Biochemist: The target is the bacterial toxin ParE1/3/4, and the binder is a nanobody.

The target sequence is: MIDKYKITIPSVVKQDIEEIILYYQKDRNDYARQVYDRLVFRIQTLETFPEKGRIVPELQKNNIIGIREVVESYWRIIYRIENDSVIILAVIDGRRNLDDILIRKLKRKFA

The starting nanobody is: QVQLQESGGGLVQSGGSLRLSCAASRNDAKIDYLGWYRQAPGNQRELVASINYLGLTRYVDSVKGRFTISRDIAENTVYLQMNSLNPEDTAVYYCKGLADYGDEWDFYWGKGTQVTVSS

Co-folded model of the target and the binder:
């Protein structure tokens, strides 16, 4: 039996996704909806075999281990596996210089 | 709290039809209905059909041509029309959604509805 993982998207990550969507809604509402669907679908796939995501190399350089990612287009979905759960930690634009941005997002209060 | 509720399951003879529906217990929550899954005894829960906001559908091969997923935006309800049922379709059927419940988004499963197809 393949275990299914519970996926949690904390409010700060909800904000990450909403900021992406609002950026496109101004001029490209249909595209914004496609982006939302793609991100949600990609996150949903982590319910099975979440080890499929690679370990985030720049976090290992900063002594933060066990953080994984999967990619949807140019967005990186950052997460960790905790027992039988997957906790989404950030959704970020992979085209930007990421070390400081990602570390700042990982320091956010997760309620 | 948001709850997803399936209905329309039951006992049907082989070759018959059923229509499942899934709705939220509250209409004040933002729910994105993602699709239908099923689980037979001893098996893993599997995707049956999904639908996106453009109405684009996806089906597992074993149900193509027999099942149709649809969404009624006005009633905020997702449906699964199941035709030409056979005993291998016997399972508990679950709908899945993504709900904005206060301080986070969570994926929510319905409680399930039993579909039993007799030979």
């Amino acid at each position: 039996m393949i275990d299914k993982y519970k996926i949690t998207i904390p409010s700060v990550v909800k904000q990450d996704i909403e900021e992406i969507i609002l950026y496109y809604q101004k001029d490209r509402n249909d595209y914004a909806r496609q982006v939302y669907d793609r991100l949600v679908f990609r996150i949903q796939t982590l319910e099975t075999f979440p080890e499929k995501g690679r370990i985030v190399p720049e976090l290992q350089k900063n002594n933060i281990i066990g953080i994984r990612e999967v990619v949807e287009s140019y967005w990186r979905i950052i997460y960790r596996i905790e027992n039988d759960s997957v906790i989404i930690l950030a959704v970020i634009d992979g085209r930007r210089n990421l070390d400081d941005i990602l570390i700042r997002k990982l320091k956010r209060k997760f309620a | 709290q948001v709850q997803l509720q399936e209905s329309g399951g039951g006992l049907v003879q082989s070759g018959g039809s059923l229509r499942l529906s899934c709705a939220a217990s509250r209409n004040d929550a933002k729910i994105d209905y993602l699709g239908w899954y099923r689980q037979a005894p001893g098996n893993q829960r599997e995707l049956v059909a999904s639908i996106n906001y453009l109405g684009l559908t996806r089906y597992v091969d074993s149900v193509k041509g027999r099942f149709t997923i649809s969404r009624d935006i006005a009633e905020n309800t997702v449906y699964l029309q199941m035709n030409s049922l056979n005993p291998e379709d016997t399972a508990v059927y679950y709908c899945k959604g993504l709900a904005d419940y206060g301080d986070e988004w969570d994926f929510y499963w319905g409680k399930g509805t039993q579909v039993t197809v007799s030979s």

Where do they meet?

Structural biologist: On a helical face of the toxin and a neighboring strand. The nanobody's CDR3 pairs with the backbone around target I9 and S11, while CDR2 lies near target D37. Numbering is sequential along each chain, not an antibody scheme. All structures and binding effects here are computed predictions rather than measurements.

Biochemist: The starting design is our reference until a candidate beats it. Does the nanobody variant Y53->F/E104->N retain less affinity?

Structural biologist: Yes, it is predicted to retain less. In CDR2, Y53 rests against target R33 and D37 and hydrogen-bonds to the backbone of target Q34, while E104 in CDR3 only grazes the toxin. The candidate has no reliable pose. Losing the tyrosine hydroxyl may matter, but neither mutation is isolated.

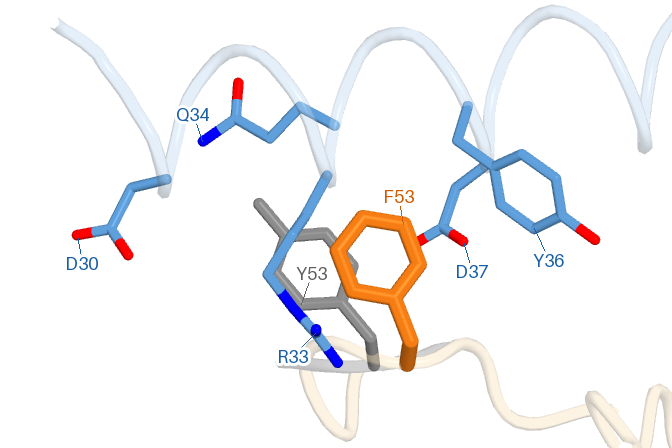
Y53->F overlaid on the reference pose, with the old side chain gray, the new one orange, and target R33, Q34 and D37 among the blue residues. Here and below, any dashes link polar atoms that lie close in one sampled model; the text goes by what most predictions agree on, which may be fewer bonds.

Biochemist: Can the F107->W variant out-bind the reference?

Structural biologist: No, it is predicted to fall short. F107 in CDR3 nestles among target I7, V40, I43 and Q44, a largely hydrophobic patch. With tryptophan, the nanobody cannot be placed confidently, so perhaps the larger ring fits less well.

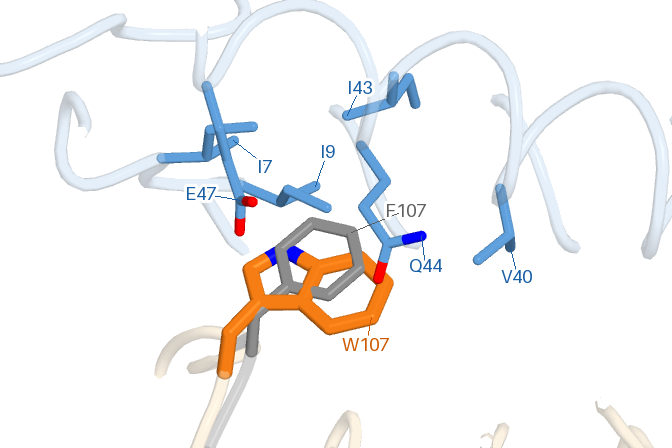
F107->W with target I7, V40, I43 and Q44.

Biochemist: What consequence does L34->E/K96->N have for binding?

Structural biologist: Predicted binding becomes weaker, and the pose is uncertain. L34 in CDR1 touches target V40, while K96 in CDR3 hydrogen-bonds to target Q44 and forms a salt bridge with target E47. Putting a charge beside valine and removing the glutamate's partner could both hurt.

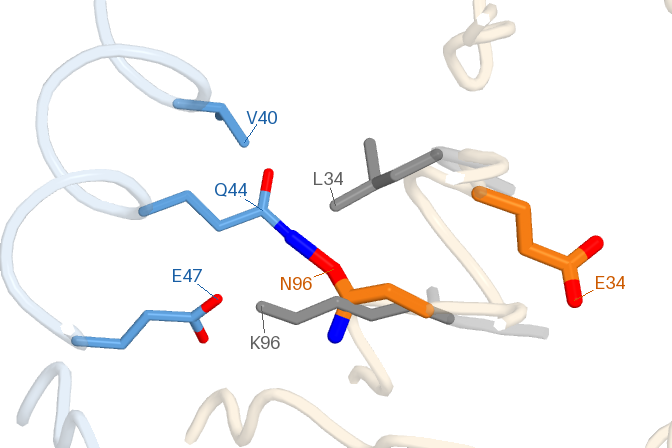
L34->E/K96->N with target V40, Q44 and E47.

Biochemist: How does L98->D/D103->L change affinity?

Structural biologist: It probably lowers it, by the prediction. In CDR3, L98 leans on target V40, and D103 makes a backbone hydrogen bond with target S11. No dependable pose emerges. Leucine could in principle keep that bond, so I suspect the aspartate beside a hydrophobic surface, though the effects are not separated.

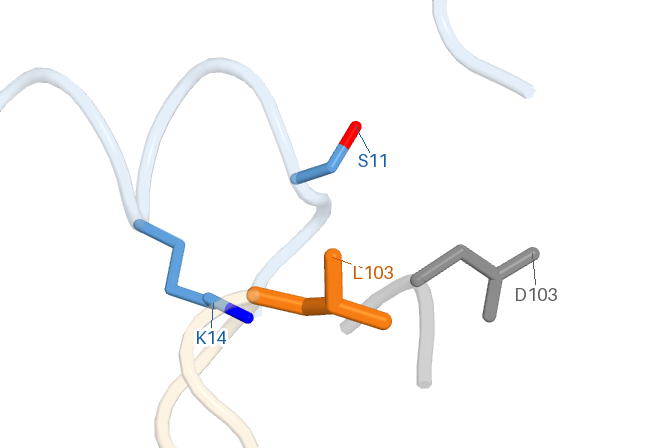
D103->L overlaid on the reference pose, with target S11 and K14.

Biochemist: Y33->F/D100->Y: keep or toss, binding-wise?

Structural biologist: Toss; modelled binding worsens, with no trustworthy pose. Y33 in CDR1 has no consistent contact, whereas D100 in CDR3 forms a salt bridge with target K14. Tyrosine cannot supply that charge, which may be part of the cost.

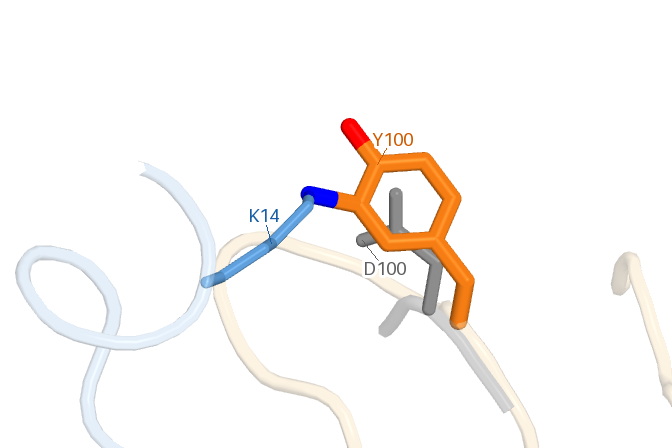
D100->Y with target K14.

Biochemist: Tell me whether D103->H affects binding.

Structural biologist: It doesn't appear to in the prediction, so the reference stays. Histidine keeps the hydrogen bond to target S11, which runs between backbones and needs no particular side chain.

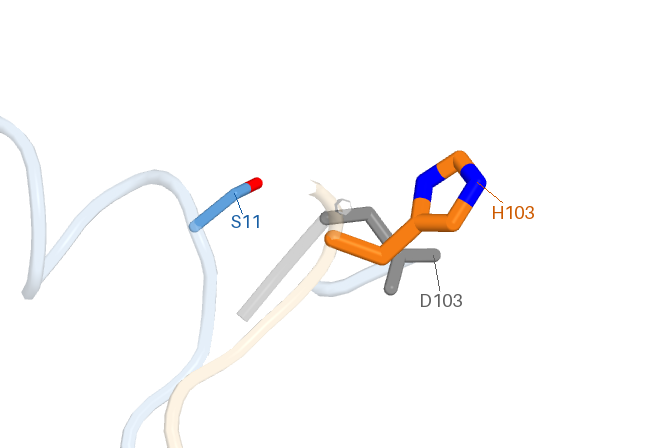
D103->H with target S11.

Biochemist: Does the D106->H variant retain less affinity than the reference?

Structural biologist: No, it is predicted to hold far more, and becomes the reference. This CDR3 position trades a salt bridge with target K6 for packing against target K6 and T8 and a hydrogen bond to the backbone of target I7. A close fit along the strand seems worth more than the charge pair. Elsewhere some packing is lost, but nanobody N52 and L54 gain contact with target Y36.

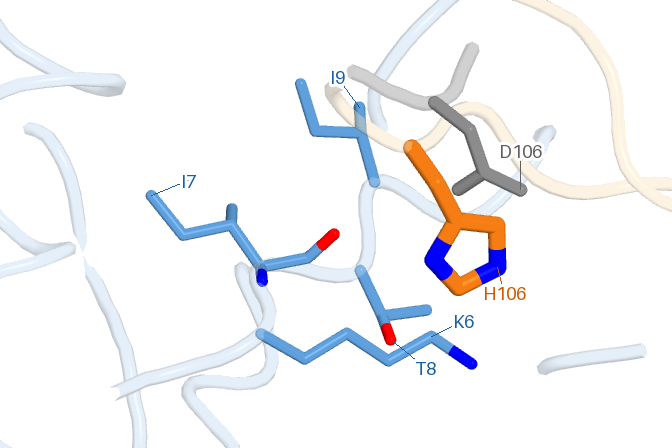
D106->H with target K6, I7, T8 and I9.

Biochemist: Can R58->Y/K96->F out-bind this new reference?

Structural biologist: No, its computed binding falls short. In the reference, R58 in CDR2 pairs with target D37, and nanobody K96 with target E47. The pose shifts, bringing the tyrosine against target R33 and Q34 and the phenylalanine against target V40 and Q44. The new contacts apparently don't repay the lost salt bridges.

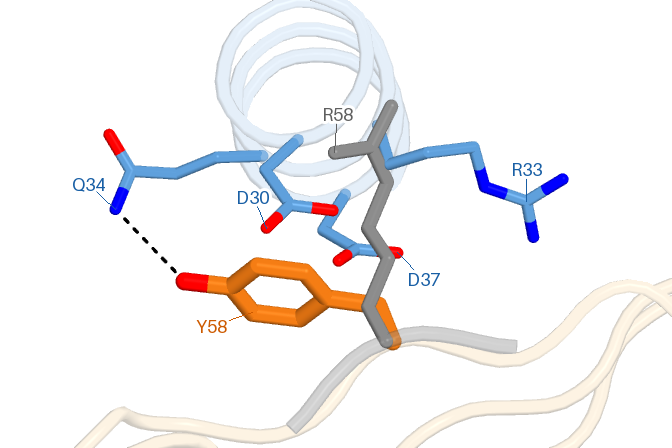
R58->Y with target R33, Q34 and D37, the old binder overlaid on the new pose.

Biochemist: What does Y33->M/D103->G do to binding?

Structural biologist: Predicted binding becomes stronger, and both mutations join the reference. Where tyrosine has no steady partner, the flexible methionine settles against target Y36, D37, V40 and F41. The glycine only brushes the toxin, without the backbone bond to target S11. Better coverage of the helix is a plausible reason, but the gain belongs to the pair.

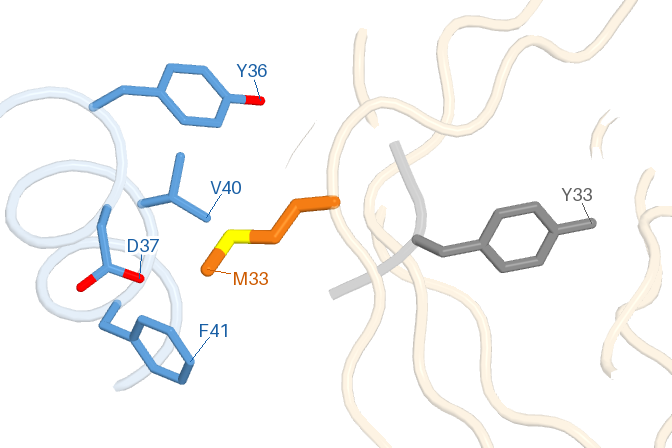
Y33->M with target Y36, D37, V40 and F41.

Biochemist: How does D32->E/W105->E change affinity?

Structural biologist: It probably lowers it, and the predicted drop is large. D32 in CDR1 merely skims target Y36. W105 in CDR3 pairs with the backbone of target I9 and covers target I9, K14, I17 and Y36. Glutamate would give up much of that coverage, but without a credible pose I can't divide the blame.

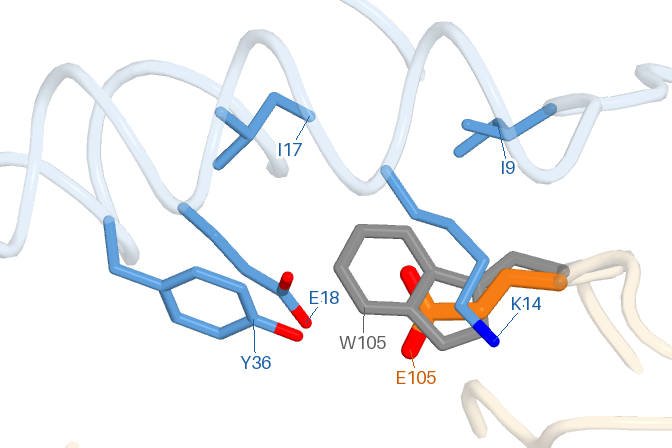
W105->E with target I9, K14, I17 and Y36.

Biochemist: S50->N/R58->Y: keep or toss?

Structural biologist: Toss; expected binding worsens sharply, and the placement is unresolved. Both CDR2 residues touch target F41 in the reference, and the arginine also pairs with target D37. Losing that salt bridge is a likely contributor.

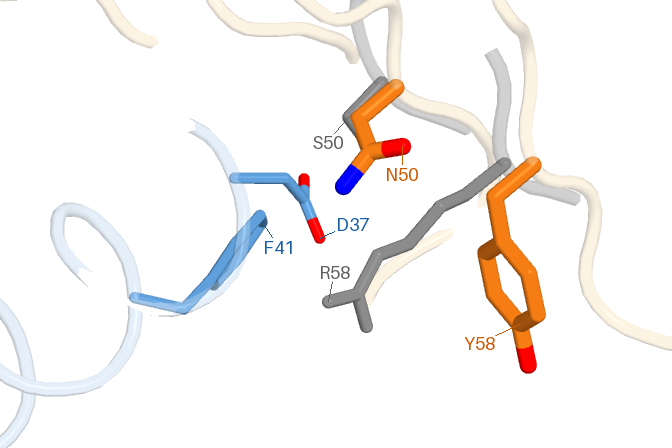
S50->N/R58->Y overlaid on the reference pose, with target D37 and F41.

Biochemist: Tell me whether L54->F/R58->E affects binding.

Structural biologist: It seems to: modelled binding weakens greatly. L54 in CDR2 lies against target R33 and Y36, and its backbone hydrogen-bonds to that arginine. Phenylalanine reaches target I21 and Q25 but loses the bond and the tyrosine contact. Nanobody E58 finds no steady partner, and target D37 may repel it.

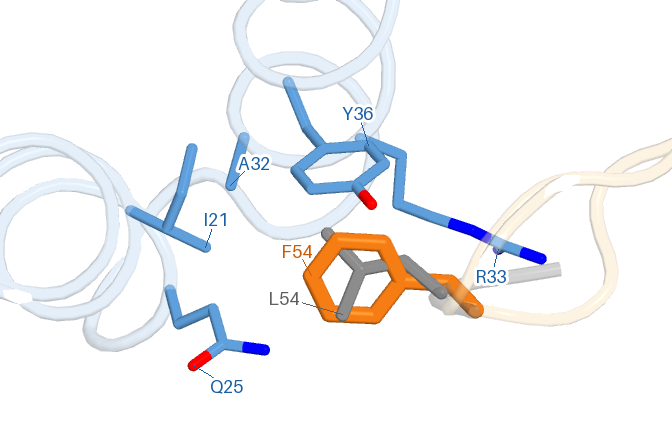
L54->F with target I21, Q25, R33 and Y36.

Biochemist: Does the L54->R/R58->S variant retain less affinity than the reference?

Structural biologist: Yes, far less, as predicted. The new arginine hydrogen-bonds to target N29 but leaves target Y36. The short serine keeps neither the salt bridge with target D37 nor the contact with target F41, and nanobody M33 slips off target V40 and F41. A positive charge elsewhere in CDR2 seems to be no substitute.

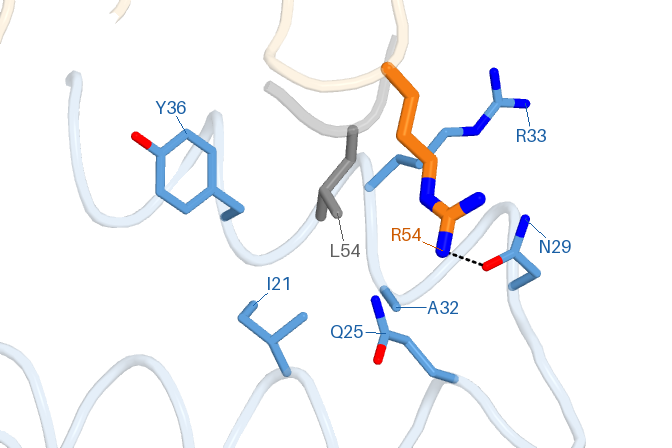
L54->R with target N29, R33 and Y36.

Biochemist: Can D32->E alone out-bind the reference?

Structural biologist: No, the prediction has it falling short. The longer side chain turns a glancing touch on target Y36 into packing and a hydrogen bond. However, nanobody M33 loses target V40 and F41, and nanobody L98 also leaves that valine. The local gain may cost more valuable hydrophobic packing nearby.

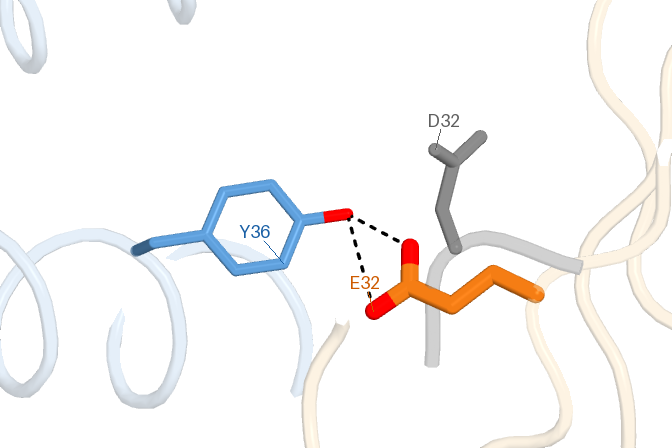
D32->E with target Y36.

Biochemist: What consequence does R58->N have?

Structural biologist: Computed binding becomes much weaker, with no convincing pose. This mutation isolates nanobody R58. Asparagine is neutral and shorter, so it presumably cannot replace an arginine that both pairs with target D37 and lies against target F41.

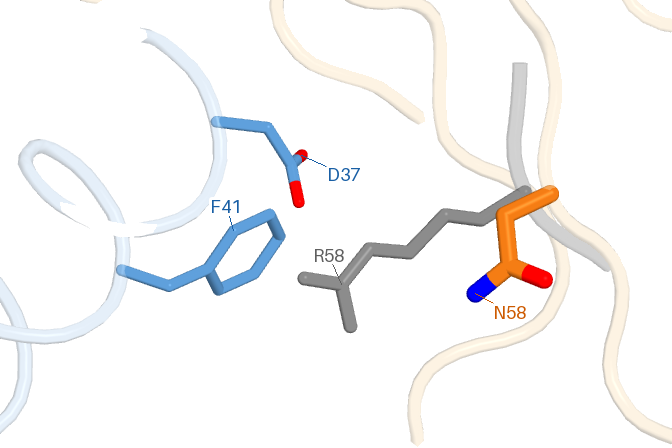
R58->N overlaid on the reference pose, with target D37 and F41.

Biochemist: How does K96->G/E104->D change affinity?

Structural biologist: It probably lowers it a great deal, going by the prediction. Glycine abandons the lysine's bonds to target Q44 and E47. The aspartate stays against target T8 and P10 and adds a hydrogen bond to the backbone of target S11. That points toward the missing lysine, without proving it.

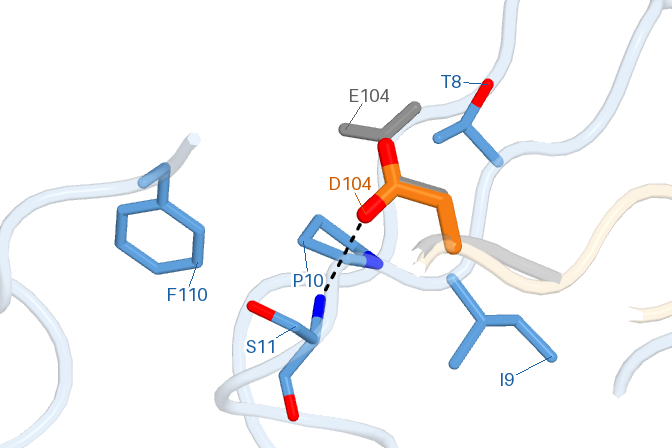
E104->D with target T8, P10 and S11.

Biochemist: Y53->L/R58->K: keep or toss?

Structural biologist: Toss; predicted binding is far worse. Leucine maintains contact with target Y36 and adds target R33, but lysine holds neither target D37 nor F41. Nanobody M33 and L47 also lose packing on that helix. Charge alone seems insufficient, and arginine's reach and flat guanidinium group may matter, though the leucine could contribute too.

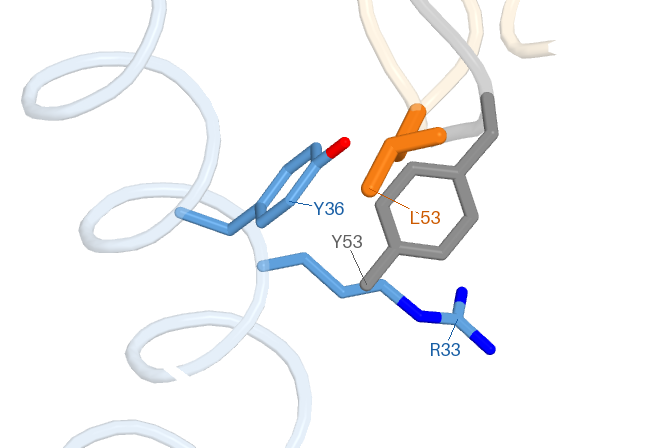
Y53->L with target R33 and Y36, the old binder overlaid on the new pose.

Biochemist: Tell me whether M33->W/W105->E affects binding.

Structural biologist: It seems to: predicted binding improves, making this the reference. Nanobody W33 keeps target V40 and F41, exchanging target Y36 and D37 for Q44. Nanobody E105 sheds most of the old ring's packing but preserves the backbone bond to target I9 and lies against target K14, a compatible charge. The same glutamate fares badly alongside D32->E, so its effect may depend on its neighbors, or the new tryptophan may outweigh its cost.

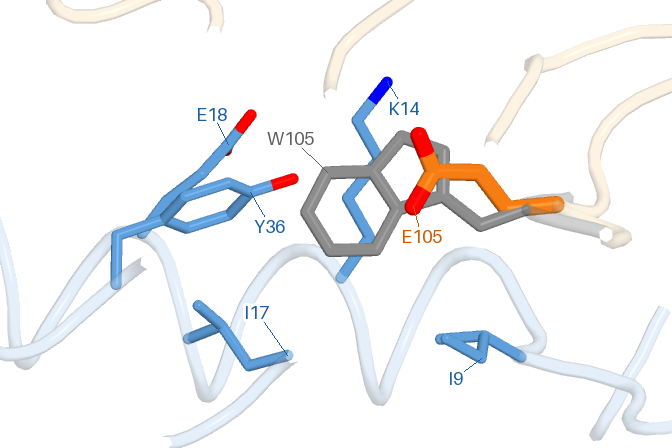
W105->E with target I9, K14, I17 and Y36.

Biochemist: Does the L56->I/F107->W variant retain less affinity than that reference?

Structural biologist: Yes, it is expected to retain less. In CDR2, isoleucine touches target R33, Q34 and D37 just as leucine does, and the tryptophan adds target I9 and I43. Meanwhile, nanobody N52 loses its hydrogen bonds to target R33 and D37. The altered shapes may disturb CDR2 more than the extra packing helps.

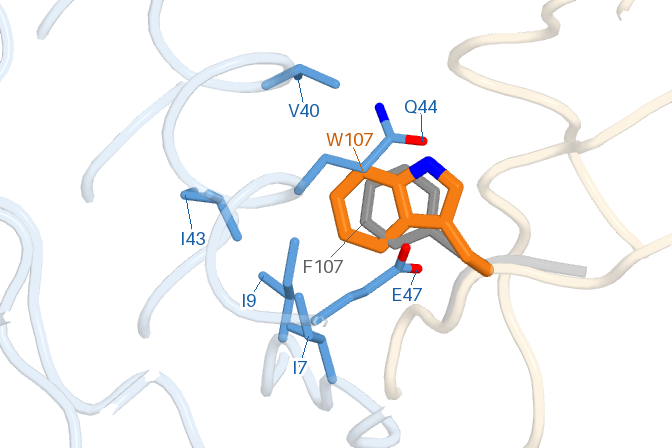
F107->W with target I7, I9, V40, I43 and Q44.

Biochemist: Which candidate comes out best overall?

Structural biologist: The one carrying Y33->W/D103->G/W105->E/D106->H relative to the start. It is predicted to bind far better than the starting nanobody, with a confidently modelled interface.

Its sequence is: QVQLQESGGGLVQSGGSLRLSCAASRNDAKIDWLGWYRQAPGNQRELVASINYLGLTRYVDSVKGRFTISRDIAENTVYLQMNSLNPEDTAVYYCKGLADYGGEEHFYWGKGTQVTVSS

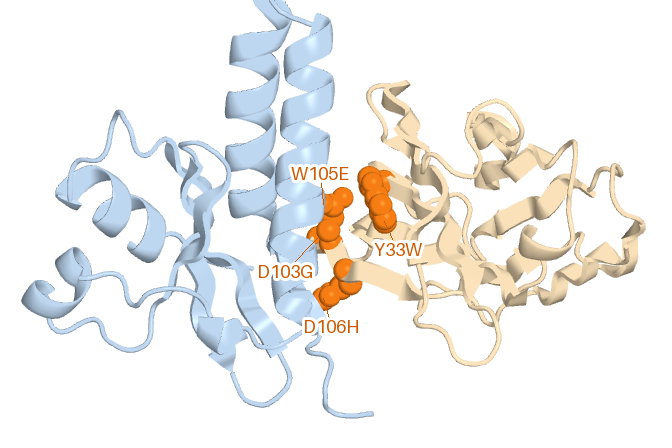
The whole final complex, with the target pale blue, the binder pale orange and side chains that differ from the start as orange spheres.

Biochemist: So what does this target want from a binder?

Structural biologist: Along the strand, the predictions favor histidine at nanobody position 106, the clearest gain from a single mutation, with backbone pairing from positions 103 and 105 to target S11 and I9. Those latter positions can accept different side chains, depending on the accompanying mutations. Around target V40 and F41, they favor hydrophobic coverage from nanobody W33, L98 and F107. Flanking that patch, they favor nanobody R58 opposite target D37 and nanobody K96 opposite target E47, while nanobody D100 pairs with target K14.

They disfavor replacing nanobody R58, even with lysine, or enlarging nanobody F107 to tryptophan. On evidence from paired mutations only, they also disfavor removing nanobody K96 or putting acids beside target V40. And an added contact tends not to pay when it disturbs the packing or hydrogen bonds already in place along the helix.